The starting design is a 73-residue minibinder of strands and loops, and the model cannot place it with any confidence on its target, a GNAT family N-acetyltransferase from Pseudomonadota. Every structure and outcome described here is a computed prediction, not a measurement.

Target sequence: MPPVSVRSYHQDDHDALVALYALAFPDDSPWNAPRRMITDKIAAQPDGLLVGLDDDGTLIASVKAGYDGHRGWINSLAVHPHHRGKGHGKVMMDHALALLNNMGAVKVNLQIRGGNTSLKKYYESLGFEEEPRISMGILTEKGRATIKE

Starting design: SDNDVDPNADRARRDYFFSYDKDGKARVGSRRTSFYKRDKSGKLQLIRVIDREFSDDAGRLVVVSEKDKEFQN

Predicted structure:
């Protein structure tokens, strides 16, 4: 596998990570705009934002890891389109899981949009198992205000 | 919890350094927690660093070294 170096996000990564998120998540919701994804994660749990660099030091991958005191969570796994299919997603995931284990998480969850069978199979290949759960959500006042923009 | 905290600090930063087993699987080899306090001008000053080293003991993460240093600002 081509090497990828994984480390914590640094402020100098900001513009490169915004660009990666724009490529990886072009049709996301207003509260998931690239700059917001970064600033919100840094404000909440900065040590859970990991970046992956190629041999030239170019930022090509990222993952958000979070621990809420009960479960670890994986969000926003992104691999630059030109670097996909080379196992970089697995490398990012392995580092995020190691980080969450160090934080004290005993189980790690993620969510997949319904009907995305290929992504489900991908995470199953990494050792995740589907859990029979009903997912319930409600918007906060802040979330409702963001949608009205 | 083994997450380091300092109630006298205004901010903390955690840096994770990965190590790899013989199969190439990543683990956290060490962690540095840096604690900061704002001075009168509002600038963050480093006041404490805690370094921890870890090893894997039969699937358990075990702290094998701890260094705790305070700074005057």
């Amino acid at each position: 596998m081509p090497p990828v170096s994984v480390r914590s996000y640094h402020q100098d990564d900001h513009d490169a990570l915004v660009a990666l998120y724009a490529l990886a998540f072009p049709d996301d919701s207003p509260w998931n705009a690239p700059r917001r994804m970064i600033t919100d994660k840094i404000a909440a749990q900065p040590d859970g934002l990991l970046v992956g660099l190629d041999d030239d030091g170019t930022l090509i991958a990222s993952v958000k890891a979070g621990y809420d005191g009960h479960r670890g969570w994986i969000n926003s796994l992104a691999v630059h389109p030109h670097h996909r299919g080379k196992g970089h997603g697995k490398v990012m995931m392995d580092h995020a899981l190691a980080l969450l284990n160090n934080m004290g998480a005993v189980k790690v969850n993620l969510q997949i949009r319904g009907g995305n069978t290929s992504l489900k199979k991908y995470y199953e290949s990494l050792g995740f198992e589907e859990e029979p759960r009903i997912s319930m959500g409600i918007l906060t006042e802040k979330g409702r205000a963001t949608i009205k923009e | 919890s083994d997450n380091d905290v300092d109630p006298n600090a205004d901010r903390a930063r955690r840096d994770y350094f990965f190590s790899y087993d013989k199969d190439g699987k990543a683990r956290v080899g060490s962690r540095r927690t840096s604690f900061y306090k704002r001075d009168k001008s509002g600038k963050l000053q480093l006041i404490r660093v805690i370094d921890r080293e870890f090893s894997d003991d039969a699937g358990r993460l075990v702290v094998v070294s701890e260094k705790d240093k305070e700074f005057q600002n």

Each mutant is compared with the parent sequence, the best design up to that point.

## Position 26

A26→P ranks better in the prediction and becomes the parent sequence. The binder now settles into a pose, with P26, on its second strand, resting against the target's helical residues D94 and H95. Proline's compact ring may suit that surface, or its restricted backbone may steady the strand.

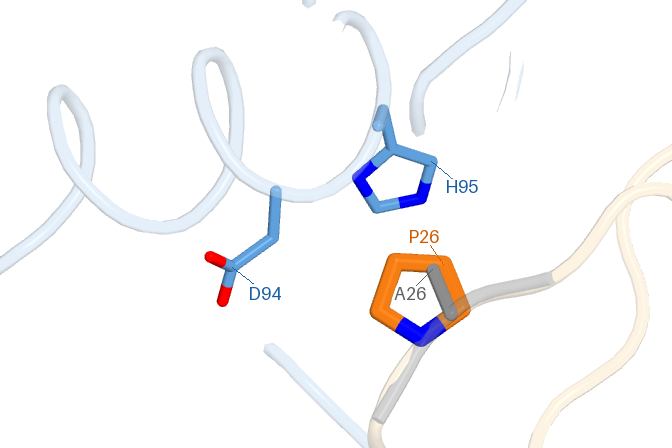
A26→P beside target D94 and H95, with the old side chain gray, the new one orange and target residues blue. Dashes in these pictures mark polar contacts in a single prediction; some don't hold up in repeat predictions, and the text doesn't count them.

## Position 58

A58→G scores about level with the parent sequence, which stays. Neither residue makes lasting contact with the target from this loop, so the lost methyl group seems to matter little.

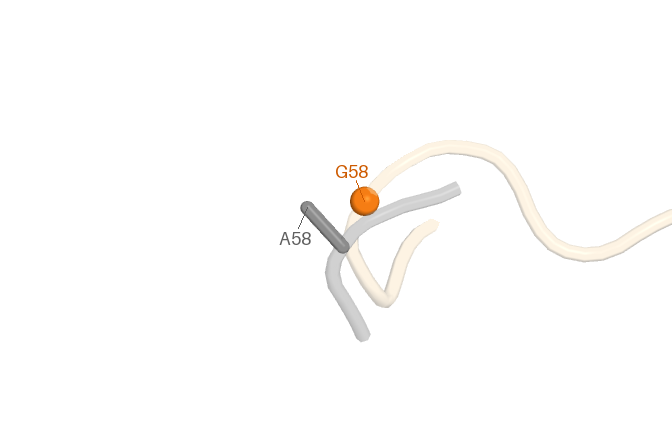
A58→G, with no target residue near enough to draw.

## Positions 3, 16 and 28

N3→Y/Y16→F/V28→T is far less likely to bind, by the model, and is dropped. No reliable pose remains. In the parent sequence, N3 hydrogen-bonds to the backbone of target M103, Y16 lies against target D47, L99, N102 and M103, and V28 touches target N102. Three contact residues change at once, so none can be singled out.

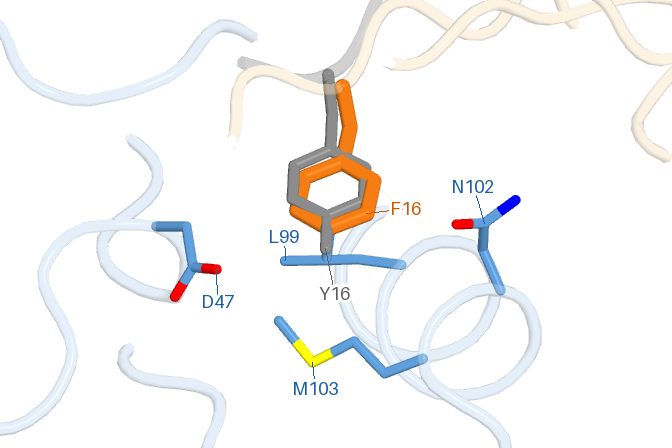
Y16→F overlaid on the earlier pose, with target D47, L99, N102 and M103.

## Positions 14, 18 and 27

R14→H/F18→H/R27→V comes out far behind in the prediction and is discarded. The model can no longer place the binder. R14 had lain against target D47, F18 against target L50, H95 and A98, and R27 had grazed A98. Putting polar histidine on that largely nonpolar patch could be costly, as could removing a positive charge beside an aspartate.

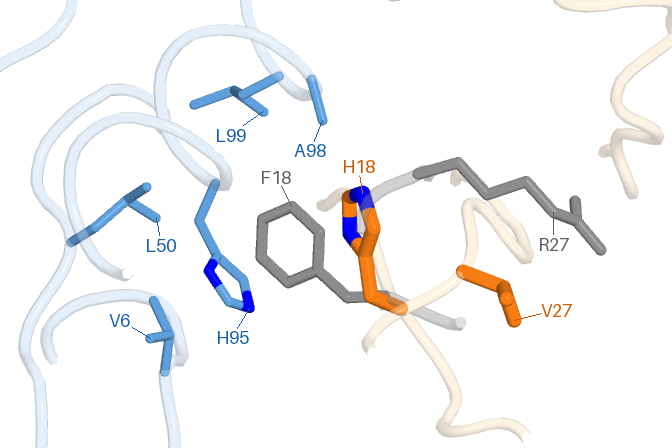
F18→H and R27→V overlaid on the earlier pose, with target V6, L50, H95, A98 and L99.

## Position 3

N3→L leaves the ranking essentially unchanged and is not kept. Leucine still lies against target M103 but cannot make asparagine's side-chain hydrogen bond to its backbone. Meanwhile, binder D2 gains contact with target G104, so loss and gain may cancel.

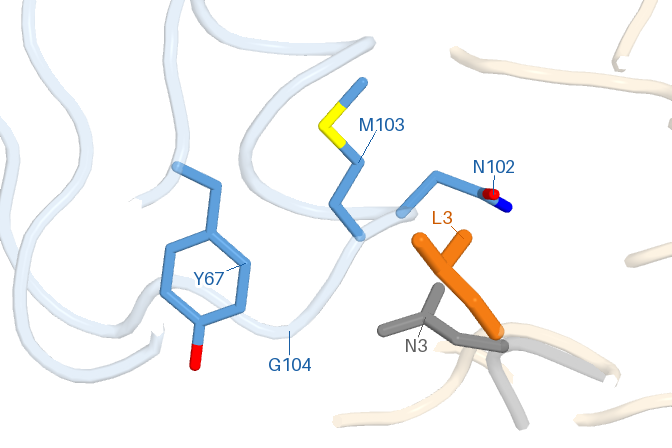
N3→L with target Y67, N102, M103 and G104.

## Position 54

F54→S scores on a par with the parent sequence, which is retained. The small serine gives up the ring's contact with target N102, and binder R31 loses its hydrogen bond to the same residue. Both interactions appear dispensable here.

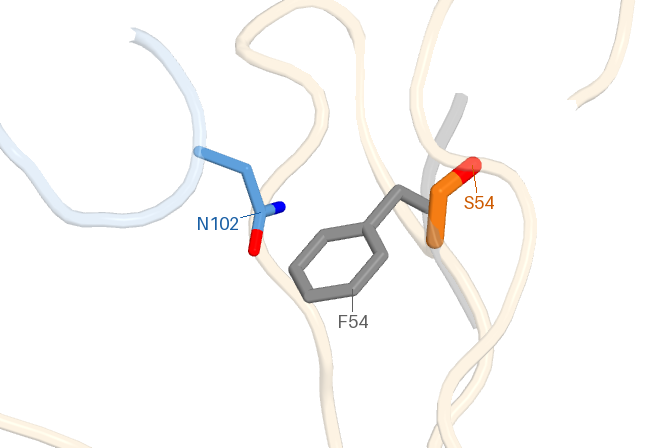
F54→S with target N102.

## Positions 14, 20 and 27

R14→H/Y20→W/R27→V ranks worse and is set aside. Its pose is uncertain. Y20 had touched target M1 and H95 and hydrogen-bonded to H95, an arrangement that bulkier tryptophan may not reproduce. However, R14→H and R27→V also appeared in an earlier mutant that lost its pose, and either could be responsible.

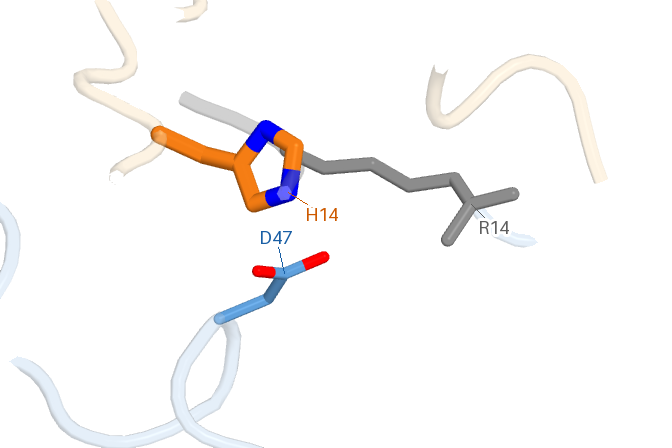
R14→H with target D47.

## Position 27

R27→I comes out ahead in the prediction and is carried forward. Isoleucine only brushes target A98, as arginine did, so the contacts do not explain the gain. Its preference for strands might help, though valine shares that preference and has appeared only in losing combinations.

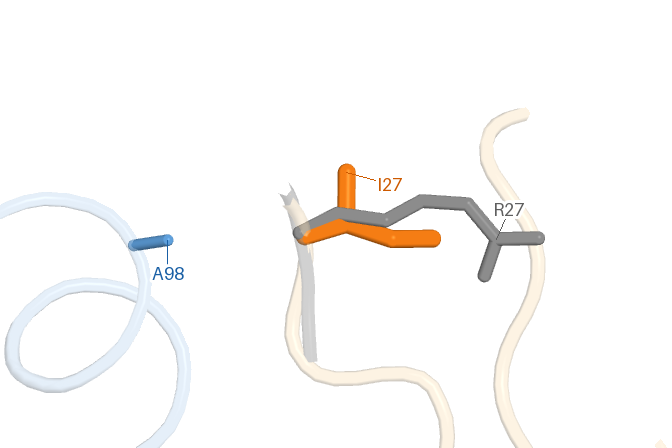
R27→I with target A98.

## Positions 3, 16 and 28

N3→M/Y16→Q/V28→Y scores far below the parent sequence and is abandoned. The model finds no dependable placement. Glutamine removes the ring that lay on target D47, L99, N102 and M103, and tyrosine may crowd target N102 where the smaller valine fitted. Methionine also lacks the amide that bonded to target M103. Any of these could contribute.

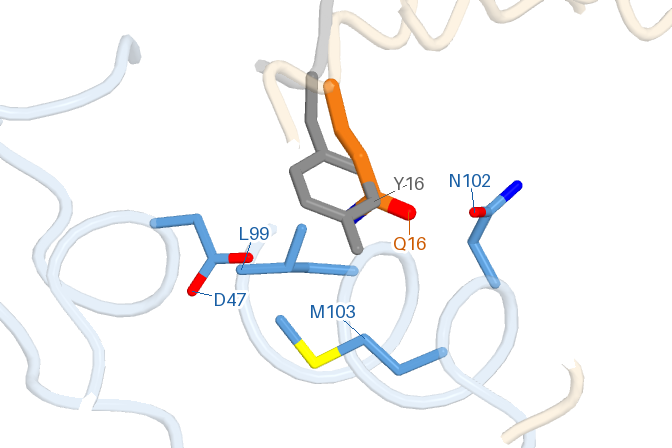
Y16→Q overlaid on the earlier pose, with target D47, L99, N102 and M103.

## Position 61

With L61→W the binder is less likely to bind, by the model, so leucine stays. Tryptophan still touches target N102, but binder N3 and Y16 both lose contact with target M103, including N3's hydrogen bond. The large ring may nudge the binder away from that neighboring residue.

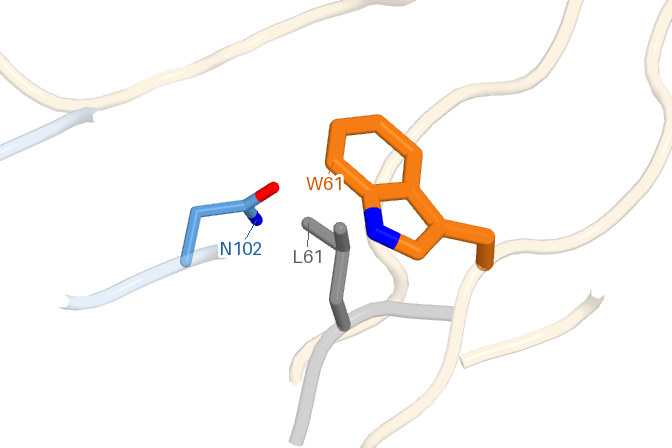
L61→W with target N102, the old binder overlaid on the new pose.

## Position 54

F54→T falls behind in the prediction and is not adopted. As with serine, the contact with target N102 and binder R31's hydrogen bond to it disappear. This time binder N3 also lets go of target M103, while binder R13 gains a hydrogen bond to the backbone of target Y9. Since serine was tolerated, this wider shift is a likelier cause than the missing ring.

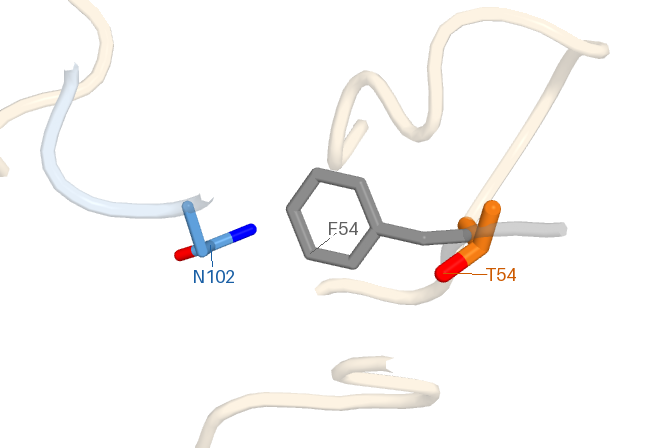
F54→T with target N102.

## Positions 3, 12 and 27

N3→L/A12→V/I27→F scores above the parent sequence and replaces it. L3 again gives up the hydrogen bond while staying against target M103, and binder D2 reaches target G104. V12 has no stable target contact, and F27 only skims target A98. N3→L alone made no difference earlier, so the two strand mutations or the combination may be responsible, for reasons the contacts do not reveal.

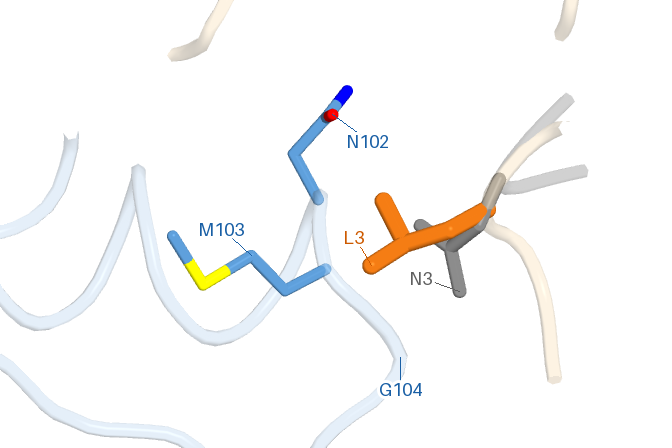
N3→L with target N102, M103 and G104.

## Position 58

A58→G, on the updated parent sequence, ranks about the same and is left out. The position still has no persistent contact with the target.

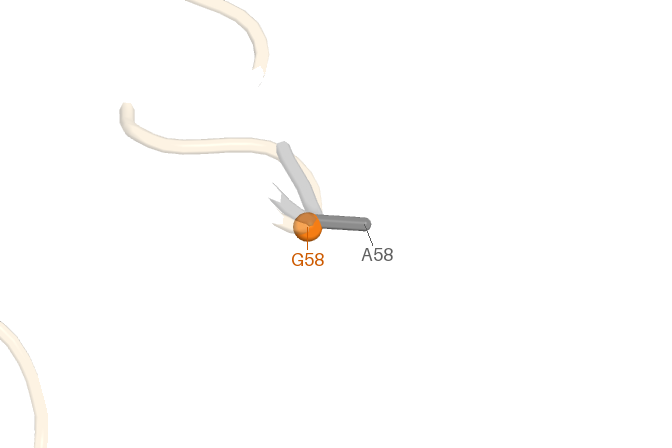
A58→G, with no target residue within drawing range.

## Positions 18, 54 and 61

F18→L/F54→M/L61→V ranks far worse and is rejected. The binder loses its defined pose. F18 had covered target L50, H95 and L99, while F54 and L61 touched target N102. All three replacements are hydrophobic, which suggests that size and shape matter too. F18 is a plausible suspect, given that position 54 tolerated serine, but it is not tested alone.

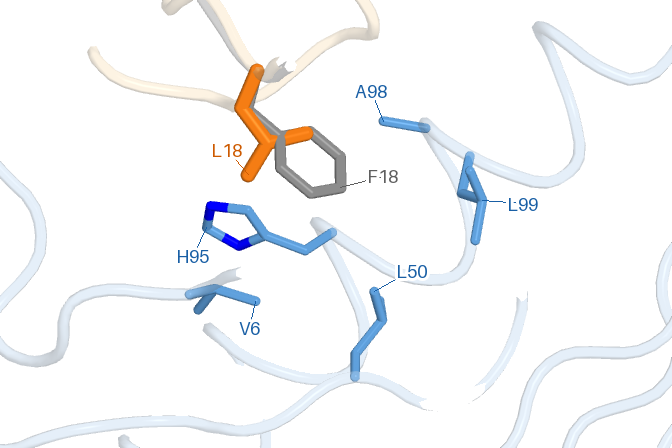
F18→L overlaid on the earlier pose, with target V6, L50, H95, A98 and L99.

## Positions 16, 61 and 70

Y16→H/L61→N/E70→P is more likely to bind, by the model, and becomes the parent sequence. The smaller H16 ring keeps target D47 and L99 but releases N102 and M103. N61 hydrogen-bonds to target N102, which leucine could only touch, while P70, like E70, makes no lasting contact.

Two more hydrogen bonds appear, from binder D2's backbone to that of target M103, and from binder G59's backbone to target N101. This network plausibly suits the asparagine-rich end of the target helix, though no single mutation can take the credit.

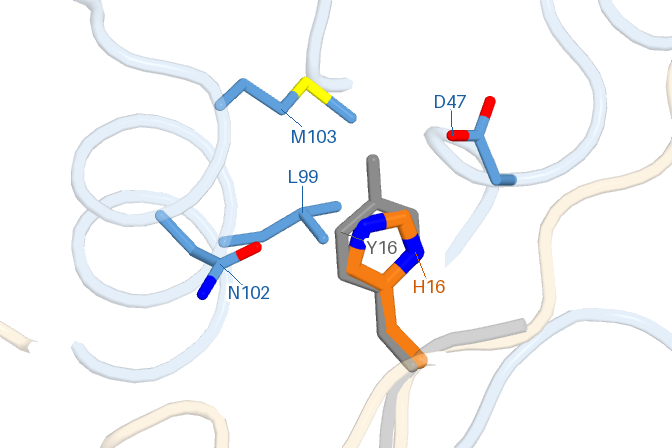
Y16→H with target D47, L99, N102 and M103.

## Position 8

N8→D neither gains nor loses appreciably in the prediction, and asparagine is kept. This loop position has no regular contact with the target, and the added negative charge appears to be tolerated.

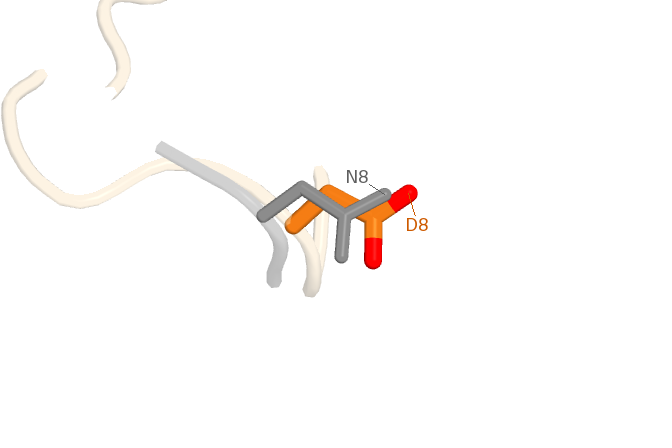
N8→D, with no target residue close enough to show.

## Position 69

K69→Y scores below the parent sequence and is dropped. Neither residue holds a target contact from the fourth strand, yet the hydrogen bonds of binder D2, G59 and N61 all vanish. New ones, from binder R31 to the backbone of target N102 and from binder D57's backbone to target N101, apparently do not compensate. The effect seems indirect.

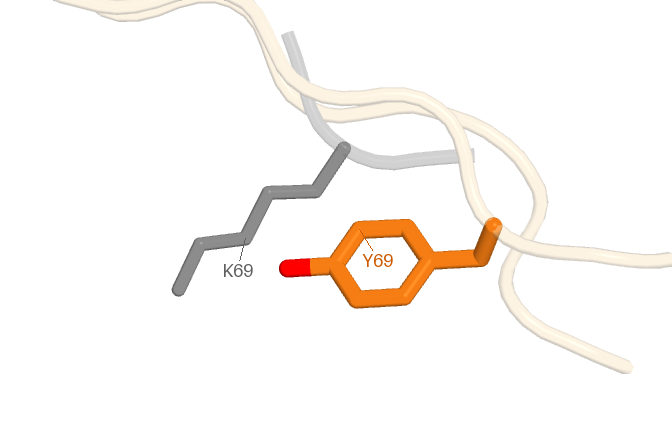
K69→Y, the old binder overlaid on the new pose, with no target residue near enough to draw.

## Position 56

D56→S comes out behind in the prediction, so aspartate stays. Neither side chain keeps contact with the target, but binder D2 loses its backbone hydrogen bond to target M103, while N61 gains packing against target N102. D56 may help set the loop's shape.

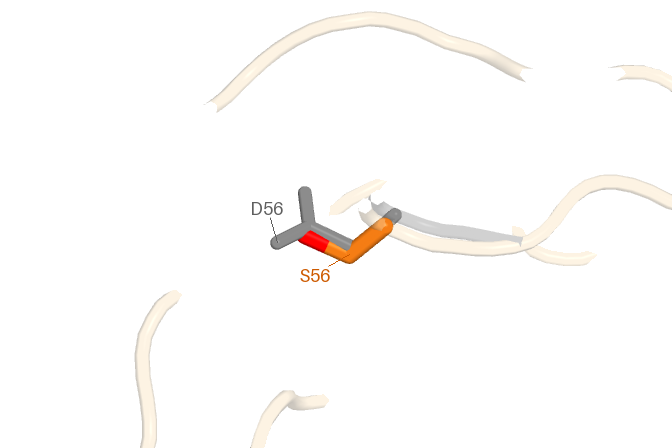
D56→S, with no target residue close enough to draw.

## What the predictions favor

The best design is the Y16→H/L61→N/E70→P mutant, which also carries N3→L/A12→V/A26→P/R27→F. It ranks far better than the start and has a confidently predicted interface.

Final design: SDLDVDPNADRVRRDHFFSYDKDGKPFVGSRRTSFYKRDKSGKLQLIRVIDREFSDDAGRNVVVSEKDKPFQN

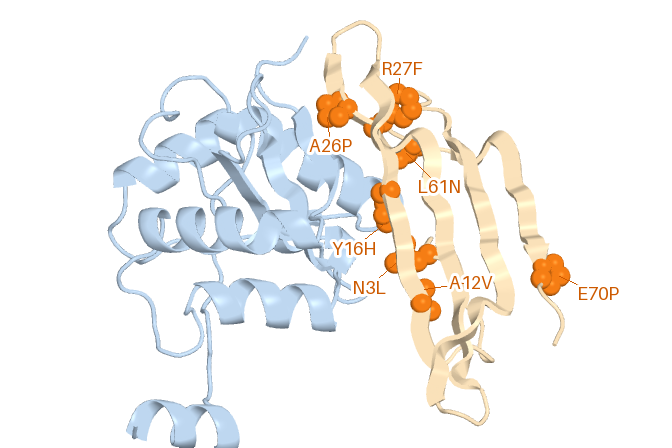
The final complex, with the target pale blue, the binder pale orange and side chains that differ from the start as orange spheres.

The predictions favor a binder that lays its strands across the target helix running through D94 to M103. At one end, they favor proline at binder position 26 against target D94 and H95, with aromatic F18 on target L50 and H95 and Y20 hydrogen-bonding to H95. Beside target D47, the best design keeps positively charged R14 and the H16 ring, which joins compact V28 on target L99. Support for these residues, apart from P26, comes only from combined mutations.

At the other end, the model favors polar partners for the target's asparagines: binder N61 and R31 for N102, and G59's backbone for N101. Binder D2's backbone pairs with that of target M103, with nonpolar L3 alongside. F54 also touches target N102 but seems less essential, and position 27 does well with isoleucine or phenylalanine despite minimal contact.

The predictions argue against tryptophan at 61, threonine at 54, and combinations that replace F18, Y20, R14 or V28. They also disfavor K69→Y and D56→S, which lie outside the contact surface yet disturb the modelled hydrogen bonds at the end of the helix.